# Sequence changes in a modelled nanobody interface with a DUF952 domain-containing protein

The target is a DUF952 domain-containing protein from Bacillota.

Target sequence: MLILHCIKEKLYEEMREDRYFGKVLLKNNPFIHCSSIEYFWRVSPHFDNEKEKLVLLVIDTDNLDVPVKWEDLEGCGREYPHIYGLVKMEAIKNVLPYLKKEDGTWIKNEELKHIADK

Starting nanobody sequence: DVQLVESGGGLVQAGGSLGLSCAASGTIYSVLYVGWYRQAPGKQREMVATSLSNGNTYYADSAKGRFTISRDNAKNTVYLQMNSLKPEDTAVYYCNYHLMDSNLIYNNYWGQGTQVTVSS

The predicted pose of the binder on its target:
Amino acid sequence: MLILHCIKEKLYEEMREDRYFGKVLLKNNPFIHCSSIEYFWRVSPHFDNEKEKLVLLVIDTDNLDVPVKWEDLEGCGREYPHIYGLVKMEAIKNVLPYLKKEDGTWIKNEELKHIADK
Amino acid sequence: DVQLVESGGGLVQAGGSLGLSCAASGTIYSVLYVGWYRQAPGKQREMVATSLSNGNTYYADSAKGRFTISRDNAKNTVYLQMNSLKPEDTAVYYCNYHLMDSNLIYNNYWGQGTQVTVSS
């Protein structure tokens, strides 16, 4: 199953030389926050005002050697996938550019459009 | 880059009340949940109250009916109103924010703690 994680491009580049991704994300939190492809449009407003380049990591949960838990931490009635450990670099199937309109809102990547928003 | 400051602790008589506050400063993109924890000497830190982003609140059994968590999102401040205090409420109280910081990373941030002492 494919899930998404949005991160600053520079921060991803600092970690990708390791065999595992996510050390800085786990420093003070036991899991890495992710989204389903269907729900990412609900998450993208967090990034509207970010000026640095962002990337979307496309992670295949079948290639993870750590648990994924689907949890509703904000009480919104929707569960989001949380990765409880480091991500093997082989589980990152694609690194997509985070595309923005002129107003800063997310443009869904062509690679993701076959999965409808919910 | 995110800093939490608790205030409002002190010495109070049993049956009395105290209000705690915790202000978060720094670049904060999103707050997923916020809460209060406490730790008495020789005991583990325990949850007292949690407020989710949707406004739902949760309380430890020991706090239900006596304590009220509230928040002012515009000021990034969380409050704990503690009524009908008992000597067993004596502890260091910590605020906790689970928030997205300037690196766009969700982390847990903790205050330094404020002492609450309830005398009989």
């Amino acid at each position: 199953m494919l899930i998404l994680h949005c991160i600053k491009e520079k921060l991803y580049e600092e970690m990708r030389e390791d065999r595992y991704f996510g050390k800085v994300l786990l420093k003070n939190n036991p899991f890495i926050h992710c989204s389903s492809i269907e729900y990412f449009w609900r998450v993208s407003p967090h990034f509207d005002n970010e000026k640095e380049k962002l990337v979307l990591l496309v992670i295949d949960t079948d290639n993870l050697d750590v648990p994924v838990k689907w949890e509703d931490l904000e009480g919104c009635g929707r569960e989001y996938p949380h990765i409880y450990g480091l991500v093997k670099m082989e589980a990152i199937k694609n690194v997509l550019p985070y595309l923005k309109k002129e107003d800063g809102t997310w443009i869904k990547n062509e690679e993701l459009k076959h999965i409808a928003d919910k | 880059d995110v800093q939490l400051v608790e205030s409002g602790g002190g010495l109070v008589q049993a049956g009395g009340s105290l209000g705690l506050s915790c202000a978060a400063s720094g670049t904060i993109y999103s707050v997923l949940y916020v809460g209060w924890y406490r730790q008495a000497p020789g005991k583990q830190r325990e949850m007292v109250a949690t407020s989710l982003s949707n406004g739902n609140t949760y309380y430890a059994d020991s706090a239900k009916g006596r304590f009220t968590i509230s928040r002012d999102n515009a000021k990034n401040t969380v409050y704990l109103q503690m009524n009908s205090l008992k000597p067993e409420d004596t502890a260091v109280y910590y605020c906790n924010y689970h928030l997205m910081d300037s690196n766009l990373i969700y982390n847990n941030y903790w205050g330094q703690g404020t002492q609450v002492t309830v005398s009989s």

Every structure and every outcome below is computed, not measured, so each effect on binding is a prediction. Residues are numbered sequentially along each chain as shown.

## 1. Serine 30 to tyrosine, isoleucine 105 to phenylalanine

The first design carries two mutations, serine 30 to tyrosine in CDR1 and isoleucine 105 to phenylalanine in CDR3. The modelled interface holds level with the starting nanobody, which remains the incumbent. Binder Ser30 makes only marginal contact with target His46, whereas Tyr30 lies against His46 and hydrogen-bonds to target Glu74. At position 105, isoleucine sits against Leu11 and Leu25 of the target, and phenylalanine adds Val24. Both replacements gain contacts, yet the prediction does not move, and the contacts do not say why.

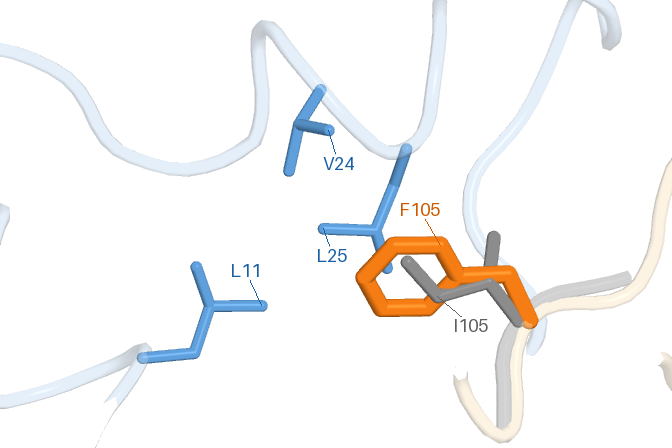
Close-up of isoleucine 105 to phenylalanine near target Leu11, Val24 and Leu25, with the old side chain in gray, the new one in orange and the target residues in blue. The close-ups each come from a single predicted structure, whose polar contacts are dashed; the discussion ignores those that don't recur across predictions.

## 2. Leucine 52 to alanine, isoleucine 105 to valine

This design shortens two hydrophobic side chains, with leucine 52 to alanine in CDR2 and isoleucine 105 to valine in CDR3. The outcome is again about even, and the starting nanobody stays the incumbent. Ala52 still touches target Glu74, as Leu52 does. Val105 keeps Leu25 but loses Leu11, probably because valine is the shorter side chain. Elsewhere, binder Ser53 gains a hydrogen bond to Glu74, and Asn54 and Asn56 gain bonds to the Glu74 backbone. Against that, Asn54 gives up its bond to the Gly75 backbone and Leu32 leaves Leu73. These gains and losses may roughly offset one another.

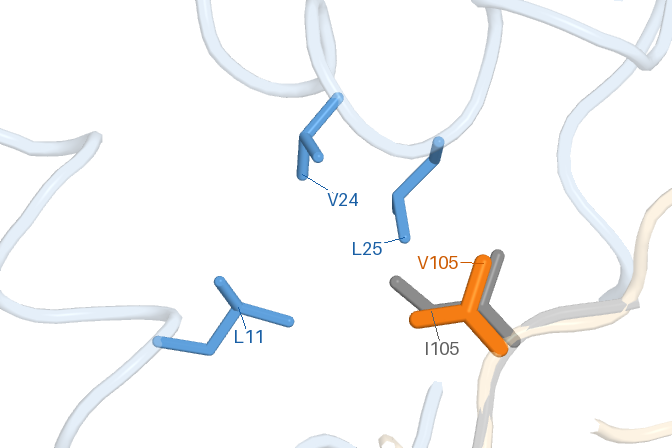
Close-up of isoleucine 105 to valine, with target Leu11, Val24 and Leu25.

## 3. Tyrosine 33 to isoleucine, asparagine 103 to aspartate

Here tyrosine 33 in CDR1 becomes isoleucine and asparagine 103 in CDR3 becomes aspartate. The modelled interface improves, and both mutations are carried forward in the new incumbent. Ile33 rests on target Leu73, just as Tyr33 does. The clearer change is at position 103: asparagine has only slight contact with Lys8 and Leu11, while Asp103 forms a salt bridge with Lys8. Opposite charges attract, so this pairing is a plausible source of the gain, although the two mutations are not separated. Binder Asn107 also picks up a hydrogen bond to target Asn28. The design loses Leu32's contact with Leu73 and Asn54's bond to the Gly75 backbone.

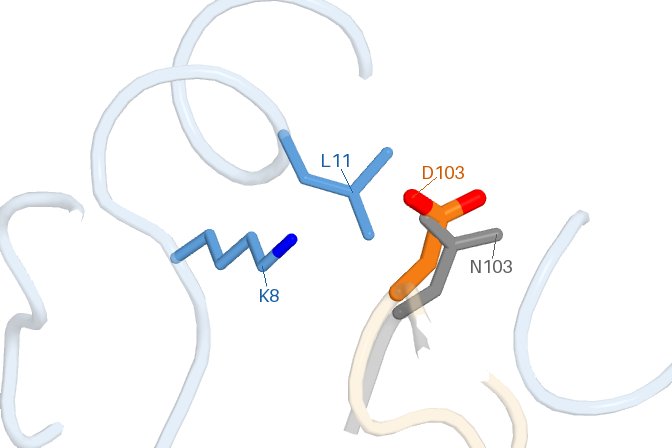
Close-up of asparagine 103 to aspartate, with target Lys8 and Leu11.

## 4. Asparagine 107 to histidine, asparagine 108 to serine

Two neighbouring CDR3 residues change together, asparagine 107 to histidine and asparagine 108 to serine. The prediction improves once more, and this design becomes the incumbent with both mutations kept. Both positions face target Asn28, in a loop. His107 preserves the hydrogen bond and the packing that Asn107 makes there, and Ser108 preserves the backbone-to-backbone hydrogen bond. The one listed gain lies elsewhere, where binder Tyr37, a framework residue, now hydrogen-bonds to the backbone of target Leu73. Since the direct contacts at 107 and 108 are essentially unchanged, they do not explain the improvement.

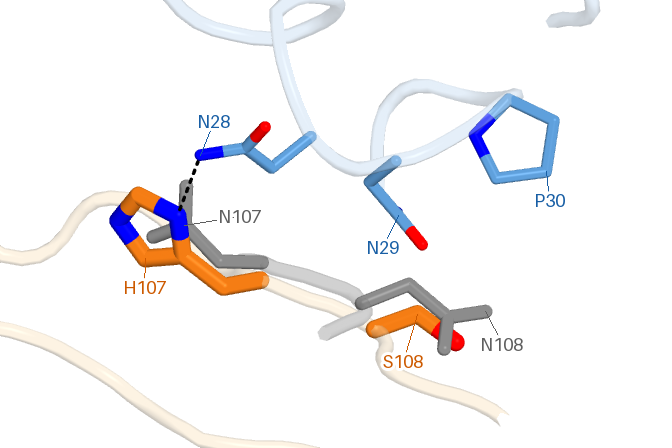
Close-up of asparagine 107 to histidine and asparagine 108 to serine, with target Asn28, Asn29 and Pro30.

## 5. Leucine 52 to methionine, serine 102 to valine

This design combines leucine 52 to methionine in CDR2 with serine 102 to valine in CDR3. The modelled interface deteriorates, so neither mutation is retained. The direct contacts survive: Met52 still lies on target Glu74, and residue 102 still uses its backbone to hydrogen-bond to Lys8. The losses are nearby. Binder Tyr37 no longer bonds to the Leu73 backbone, and Thr50 loses both its packing on Glu74 and its bond to the Glu74 backbone. Ile33 gains Leu73 and His98 gains contact with target His33, including a hydrogen bond. The weaker prediction may reflect the lost polar contacts around Leu73 and Glu74, but neither mutation can be singled out.

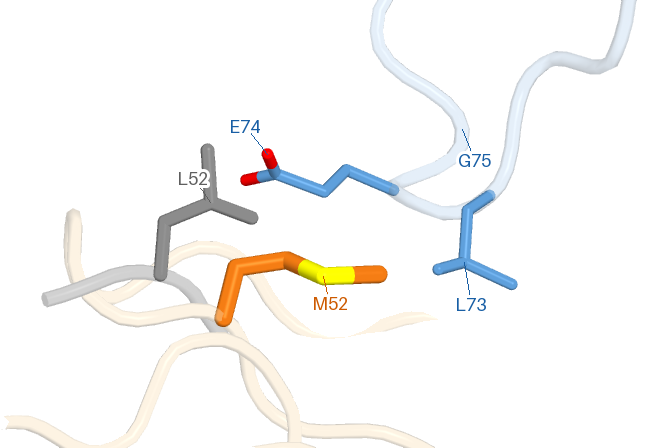
Close-up of leucine 52 to methionine, with target Leu73, Glu74 and Gly75.

## 6. Isoleucine 33 to arginine, isoleucine 105 to leucine

The mutations are isoleucine 33 to arginine in CDR1 and isoleucine 105 to leucine in CDR3. Together they leave the prediction about where it was, and the incumbent is unchanged. In the incumbent, Ile33 packs against target Glu74. Arg33 does the same, and although its charge is opposite to that of glutamate, the model shows no salt bridge. Leu105 keeps Leu11 and Val24 but loses Leu25. Binder His98 gains packing and a hydrogen bond at target His33. Leucine and isoleucine are similar in size and greasiness, which fits the small effect at 105.

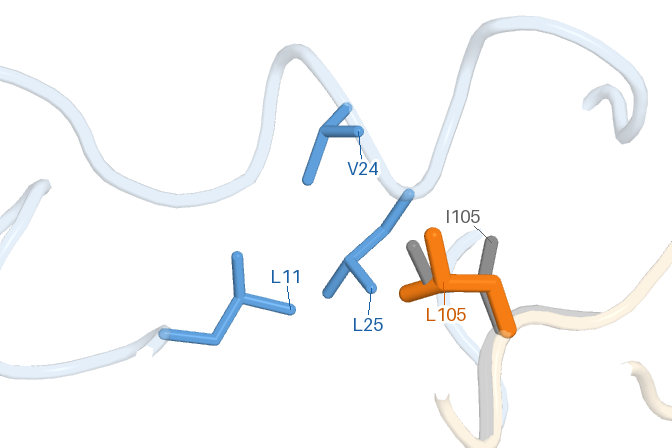
Close-up of isoleucine 105 to leucine, with target Leu11, Val24 and Leu25.

## 7. Leucine 32 to isoleucine, isoleucine 33 to tyrosine

Adjacent CDR1 residues change here, leucine 32 to isoleucine and isoleucine 33 to tyrosine, the latter restoring the residue of the starting nanobody. The modelled interface improves, and the design replaces the incumbent with both mutations in place. Leu32 has little contact with target His46, on a helix, whereas Ile32 packs against it. Tyr33 covers Glu74, as Ile33 does. Further along, binder His98 now packs on and hydrogen-bonds to target His33, and Tyr109 gains a hydrogen bond to Asn28. The fuller contact at His46 and the added polar contacts are consistent with the gain, but the pair was tested only together.

## 8. Isoleucine 32 to asparagine, tyrosine 58 to asparagine

Asparagine enters at two places, replacing isoleucine 32 in CDR1 and tyrosine 58 in CDR2. The predicted interface deteriorates sharply, and both mutations are dropped. Ile32 packs on target His46, but Asn32 hardly reaches it. Tyr58 lies over Gly75 and Cys76 in a target loop; Asn58 keeps Gly75, loses Cys76 and gains a hydrogen bond to the Glu74 backbone. Binder Met47 also leaves Gly75, and Leu104 leaves Leu54. The likely reason is lost surface cover, since asparagine is smaller than tyrosine and more polar than isoleucine. One new hydrogen bond does not make up for it.

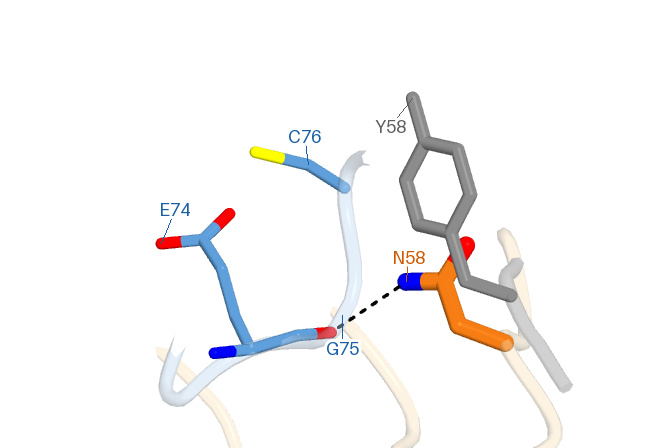
Close-up of tyrosine 58 to asparagine, with target Glu74, Gly75 and Cys76.

## 9. Tyrosine 33 to asparagine, serine 108 to alanine

This design pairs tyrosine 33 to asparagine in CDR1 with serine 108 to alanine in CDR3. It fares far worse in the prediction, and the incumbent stands. Tyr33 packs on target Glu74; Asn33 still does, and adds a hydrogen bond to it. Ala108 retains the backbone-to-backbone hydrogen bond with Asn28, which does not depend on the side chain. What disappears is binder His98's packing and hydrogen bond at target His33. Asparagine offers less surface than tyrosine's ring, which may contribute, but the listed contacts do not fully account for so large a drop.

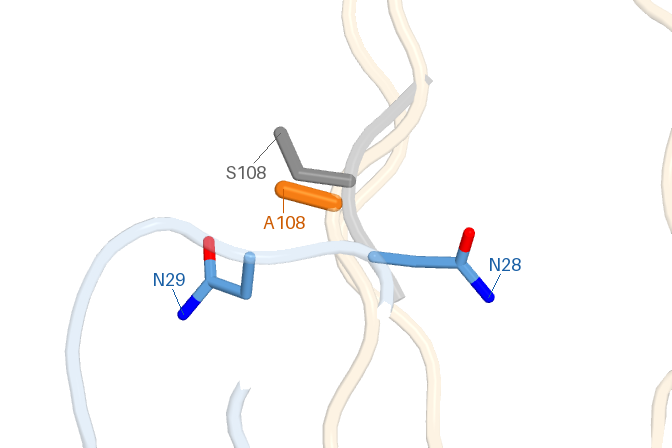
Close-up of serine 108 to alanine, with target Asn28 and Asn29.

## 10. Tyrosine 58 to serine, histidine 98 to tyrosine

Tyrosine 58 in CDR2 becomes serine, and histidine 98 in CDR3 becomes tyrosine. The modelled interface again deteriorates by a large margin, leaving the incumbent as it was. Tyr58 covers target Gly75 and Cys76, whereas Ser58 has no lasting contact with the target. Tyr98 still packs on target His33 but lacks the hydrogen bond that His98 makes. The nanobody also settles in a different pose, so a residue-by-residue comparison is only a partial guide. Serine is far smaller than tyrosine, and the lost cover at position 58 may be part of the problem.

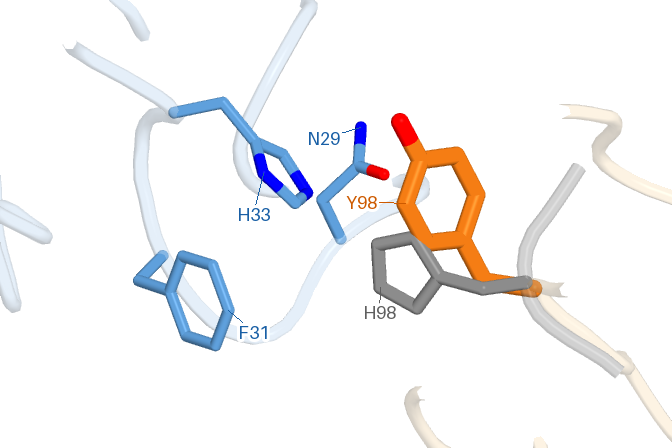
Close-up of histidine 98 to tyrosine, with target Asn29, Phe31 and His33.

## 11. Histidine 107 to tyrosine, serine 108 to lysine

Both mutations fall in the CDR3 stretch beside target Asn28: histidine 107 to tyrosine and serine 108 to lysine. A severe deterioration is predicted, and neither change is kept. Tyr107 still packs on Asn28 but no longer hydrogen-bonds to it. Lys108 turns to Phe31, and the backbone-to-backbone bond that Ser108 makes with Asn28 is gone. Binder Tyr109 loses its packing on Asn28 as well. Lysine is much bulkier than serine and carries a charge, so it may prevent the close backbone approach, though the tyrosine at 107 could share the blame.

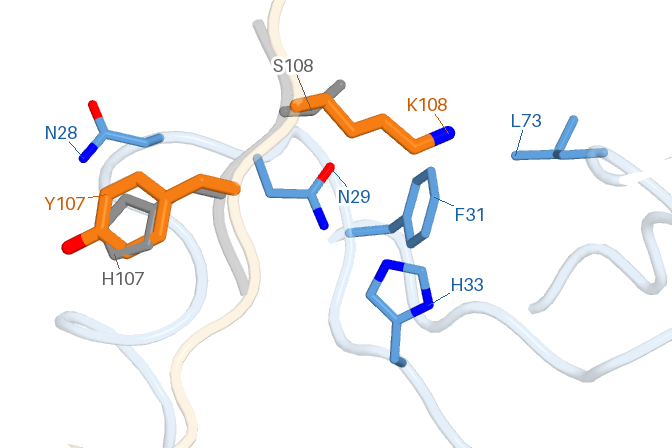
Close-up of histidine 107 to tyrosine and serine 108 to lysine, with target Asn28, Asn29, Phe31, His33 and Leu73.

## 12. Histidine 98 to tyrosine, tyrosine 109 to histidine

In CDR3, histidine 98 becomes tyrosine and tyrosine 109 becomes histidine. The prediction is essentially unchanged, and the incumbent remains. His98 packs on and hydrogen-bonds to target His33; Tyr98 instead hydrogen-bonds to Asn29 and packs on Phe31. Tyr109 contacts Asn28 through packing and a hydrogen bond, but His109 finds no stable partner. The new contacts of Tyr98, an aromatic residue that can also hydrogen-bond, may compensate for what is lost at 109.

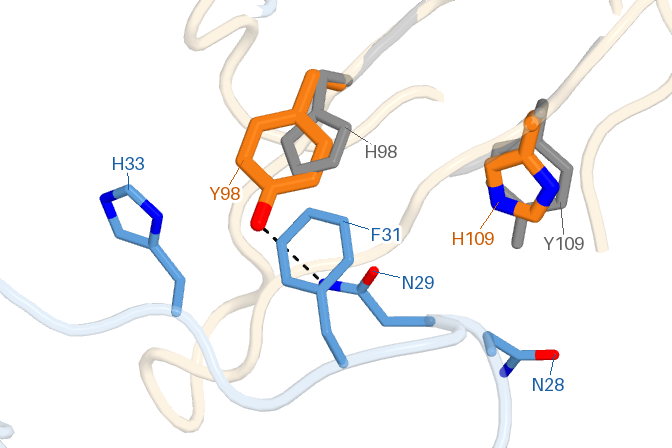
Close-up of histidine 98 to tyrosine and tyrosine 109 to histidine, with target Asn28, Asn29, Phe31 and His33.

## 13. Tyrosine 33 to phenylalanine, leucine 104 to glycine

This design has tyrosine 33 to phenylalanine in CDR1 and leucine 104 to glycine in CDR3. The modelled interface becomes far worse, and the incumbent is retained. Phe33 still covers target Glu74 and adds Leu73. Leu104, in contrast, packs against Lys8, Phe47, Glu50 and Leu54, and Gly104 keeps none of these contacts. Glycine has no side chain to fill that space, which probably accounts for much of the drop, although the design does not isolate it. Binder His98 also loses target His33, while Ser108 gains packing on Asn29.

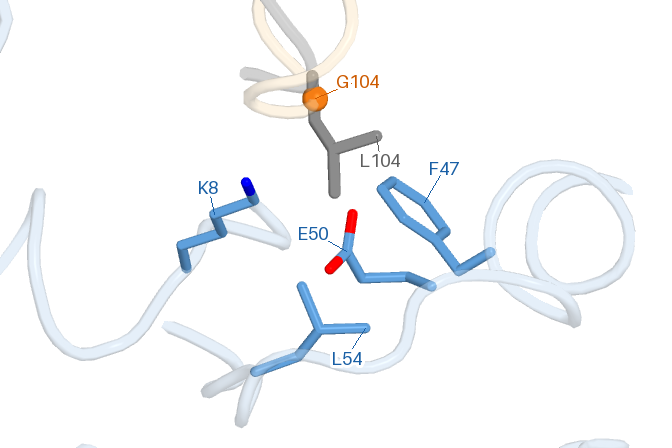
Close-up of leucine 104 to glycine, with target Lys8, Phe47, Glu50 and Leu54.

## 14. Leucine 52 to methionine, serine 102 to phenylalanine

Leucine 52 in CDR2 changes to methionine, and serine 102 in CDR3 to phenylalanine. The predicted interface stays on a par with the incumbent, which is kept. Met52 packs on target Glu74 as Leu52 does, and residue 102 still hydrogen-bonds to Lys8 through its backbone. No other contact changes are listed. Leucine and methionine are both flexible and hydrophobic, and the bond at 102 does not rely on a side chain, so an even result is unsurprising.

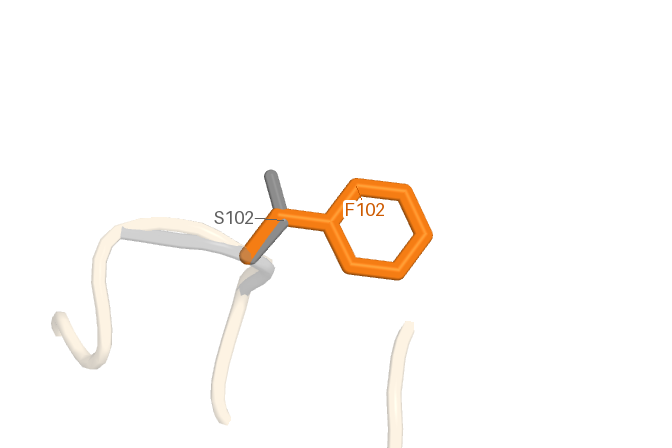
Close-up of serine 102 to phenylalanine, where no target residue is close enough to be drawn.

## 15. Histidine 107 to tyrosine, tyrosine 109 to threonine

Two CDR3 mutations are combined, histidine 107 to tyrosine and tyrosine 109 to threonine. The modelled interface deteriorates, and the incumbent is unaltered. His107 and Tyr109 both pack on and hydrogen-bond to target Asn28. Tyr107 keeps only the packing, and Thr109 has no steady contact at all. The damage extends further: binder His98 loses target His33, and Asp103 loses its salt bridge with Lys8. Threonine's small side chain probably cannot cover what tyrosine does, but the two mutations share the result.

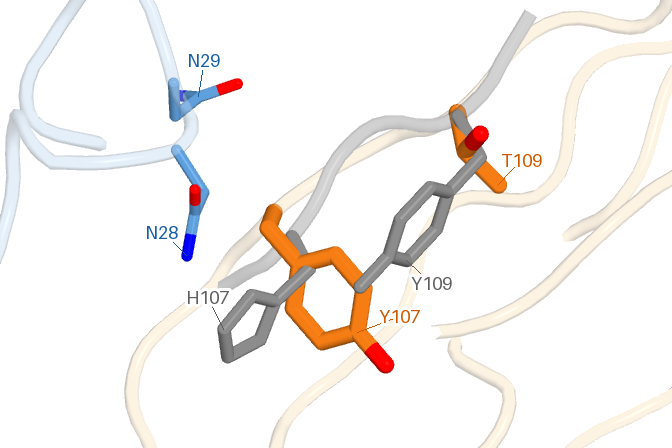
Close-up of histidine 107 to tyrosine and tyrosine 109 to threonine, with target Asn28 and Asn29.

## 16. Leucine 52 to alanine, tyrosine 106 to tryptophan

Leucine 52 in CDR2 is cut back to alanine, while tyrosine 106 in CDR3 is enlarged to tryptophan. The outcome matches the incumbent closely, so nothing is carried forward. Ala52 has little left of Leu52's contact with target Glu74, but binder Met47 and Tyr58 now pack there. Trp106 stays on target His33, where Tyr106 sits, and adds a hydrogen bond. Meanwhile, His98 loses its packing and hydrogen bond at the same histidine. Neighbouring side chains appear to take over the lost contacts.

## 17. Histidine 98 to tyrosine, serine 102 to arginine

The CDR3 mutations here are histidine 98 to tyrosine and serine 102 to arginine. No real change is predicted, and the incumbent keeps its place. Tyr98 exchanges His98's contacts with target His33 for a hydrogen bond to Asn29. Arg102 maintains the backbone hydrogen bond to Lys8; its positive charge might be expected to sit poorly near a lysine, but no penalty shows. Binder Tyr106 gains a hydrogen bond to target His46, which may help to balance the loss at His33.

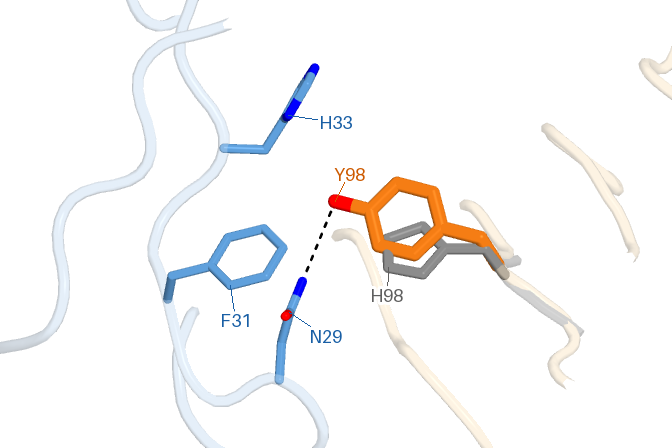
Close-up of histidine 98 to tyrosine, with target Asn29, Phe31 and His33.

## 18. Isoleucine 32 to threonine, tyrosine 109 to aspartate

Isoleucine 32 in CDR1 becomes threonine, and tyrosine 109 in CDR3 becomes aspartate. The modelled interface deteriorates drastically, and the incumbent stays. In the incumbent, Ile32 packs on target His46, and Tyr109 packs on and hydrogen-bonds to Asn28. For the new design the model gives no placement that can be trusted, so the contacts of Thr32 and Asp109 cannot be described. Both replacements are smaller and more polar or charged, which may weaken the cover on each side, but the share of each is unknown.

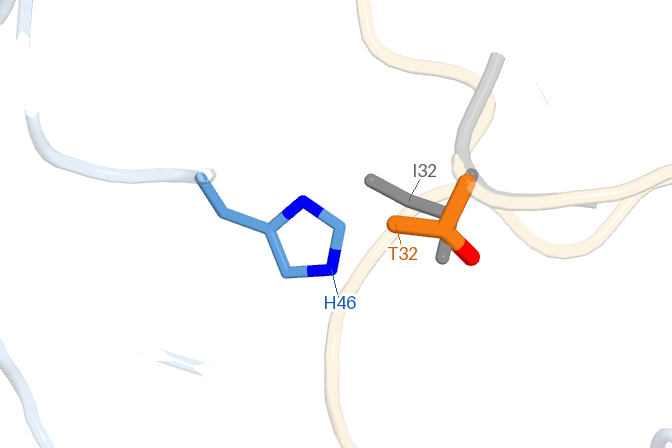
Close-up of isoleucine 32 to threonine near target His46, with the variant laid onto the earlier design's pose.

## 19. Leucine 52 to methionine, serine 102 to threonine

This design joins leucine 52 to methionine in CDR2 with serine 102 to threonine in CDR3. The prediction neither improves nor deteriorates noticeably, and the incumbent is not replaced. Met52 remains on target Glu74, and Thr102 makes the same backbone hydrogen bond to Lys8 as Ser102. Binder Met47 gains contact with Glu74. Both substitutions are modest in size and character, in keeping with the level result.

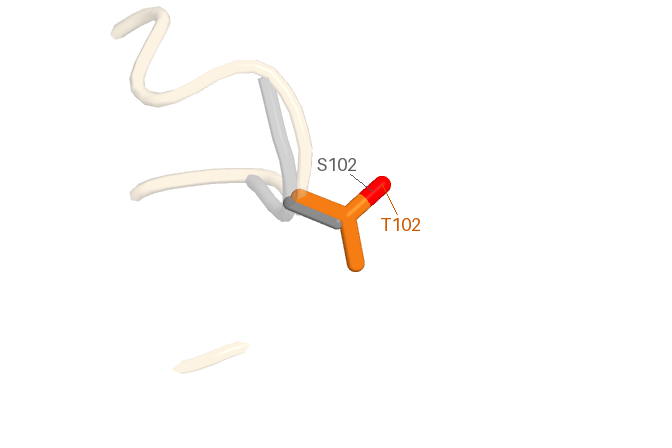
Close-up of serine 102 to threonine, where no target residue is close enough to be drawn.

## The best design

The best design overall is the one reached in the seventh trial. It differs from the starting nanobody at four positions: isoleucine 32, aspartate 103, histidine 107 and serine 108. Its modelled interface is far better than that of the start, and its pose is predicted with confidence.

Final nanobody sequence: DVQLVESGGGLVQAGGSLGLSCAASGTIYSVIYVGWYRQAPGKQREMVATSLSNGNTYYADSAKGRFTISRDNAKNTVYLQMNSLKPEDTAVYYCNYHLMDSDLIYHSYWGQGTQVTVSS

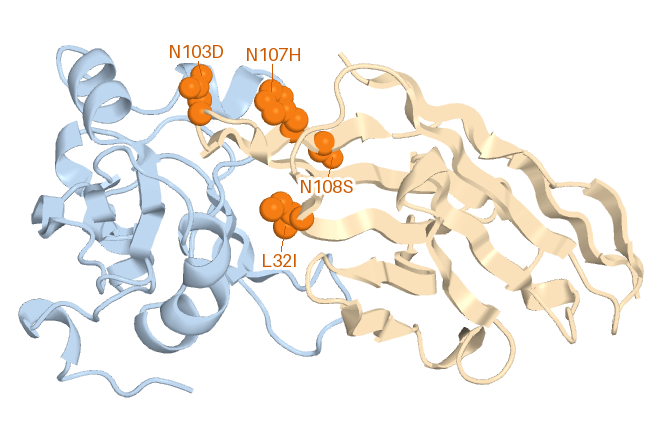
The whole final complex, with the target in pale blue, the binder in pale orange and the side chains that differ from the start as orange spheres.

## What this target wants from a binder

The predictions favor a CDR3 that does most of the work. Leu104 fills a site formed by target Lys8, Phe47, Glu50 and Leu54, and a bulky hydrophobic side chain appears to be needed there. Position 105 needs a hydrophobic residue against Leu11, Val24 and Leu25, but isoleucine, leucine, valine and phenylalanine all serve about equally. An acid at 103 suits Lys8, although its benefit was never isolated.

Around target Asn28, the predictions favor histidine at 107 and a small serine at 108. Tyrosine at 107 loses a hydrogen bond, and both designs containing it do worse. Alanine and lysine at 108 also accompany large losses, each alongside another mutation. Position 109 is less clear: histidine is tolerated in one pair, while threonine and aspartate appear in poorer designs.

In CDR1, a hydrophobic isoleucine at 32 suits His46; asparagine and threonine there coincide with large losses. Tyrosine at 33 belongs to the best design, but the evidence on its alternatives is mixed. In CDR2, Tyr58 should probably stay large and aromatic over Gly75 and Cys76. Both designs that shrink it fall sharply, and the tyrosine at 98 that accompanies one of them is tolerated in two other pairs.

Some positions are forgiving. Alanine or methionine can replace Leu52 in designs that hold level, and residue 102 contacts Lys8 through its backbone, so several side chains fit, with valine the one doubtful case. The main things to avoid are small or polar replacements at the buried contacts, and bulk or charge where the CDR3 backbone meets Asn28.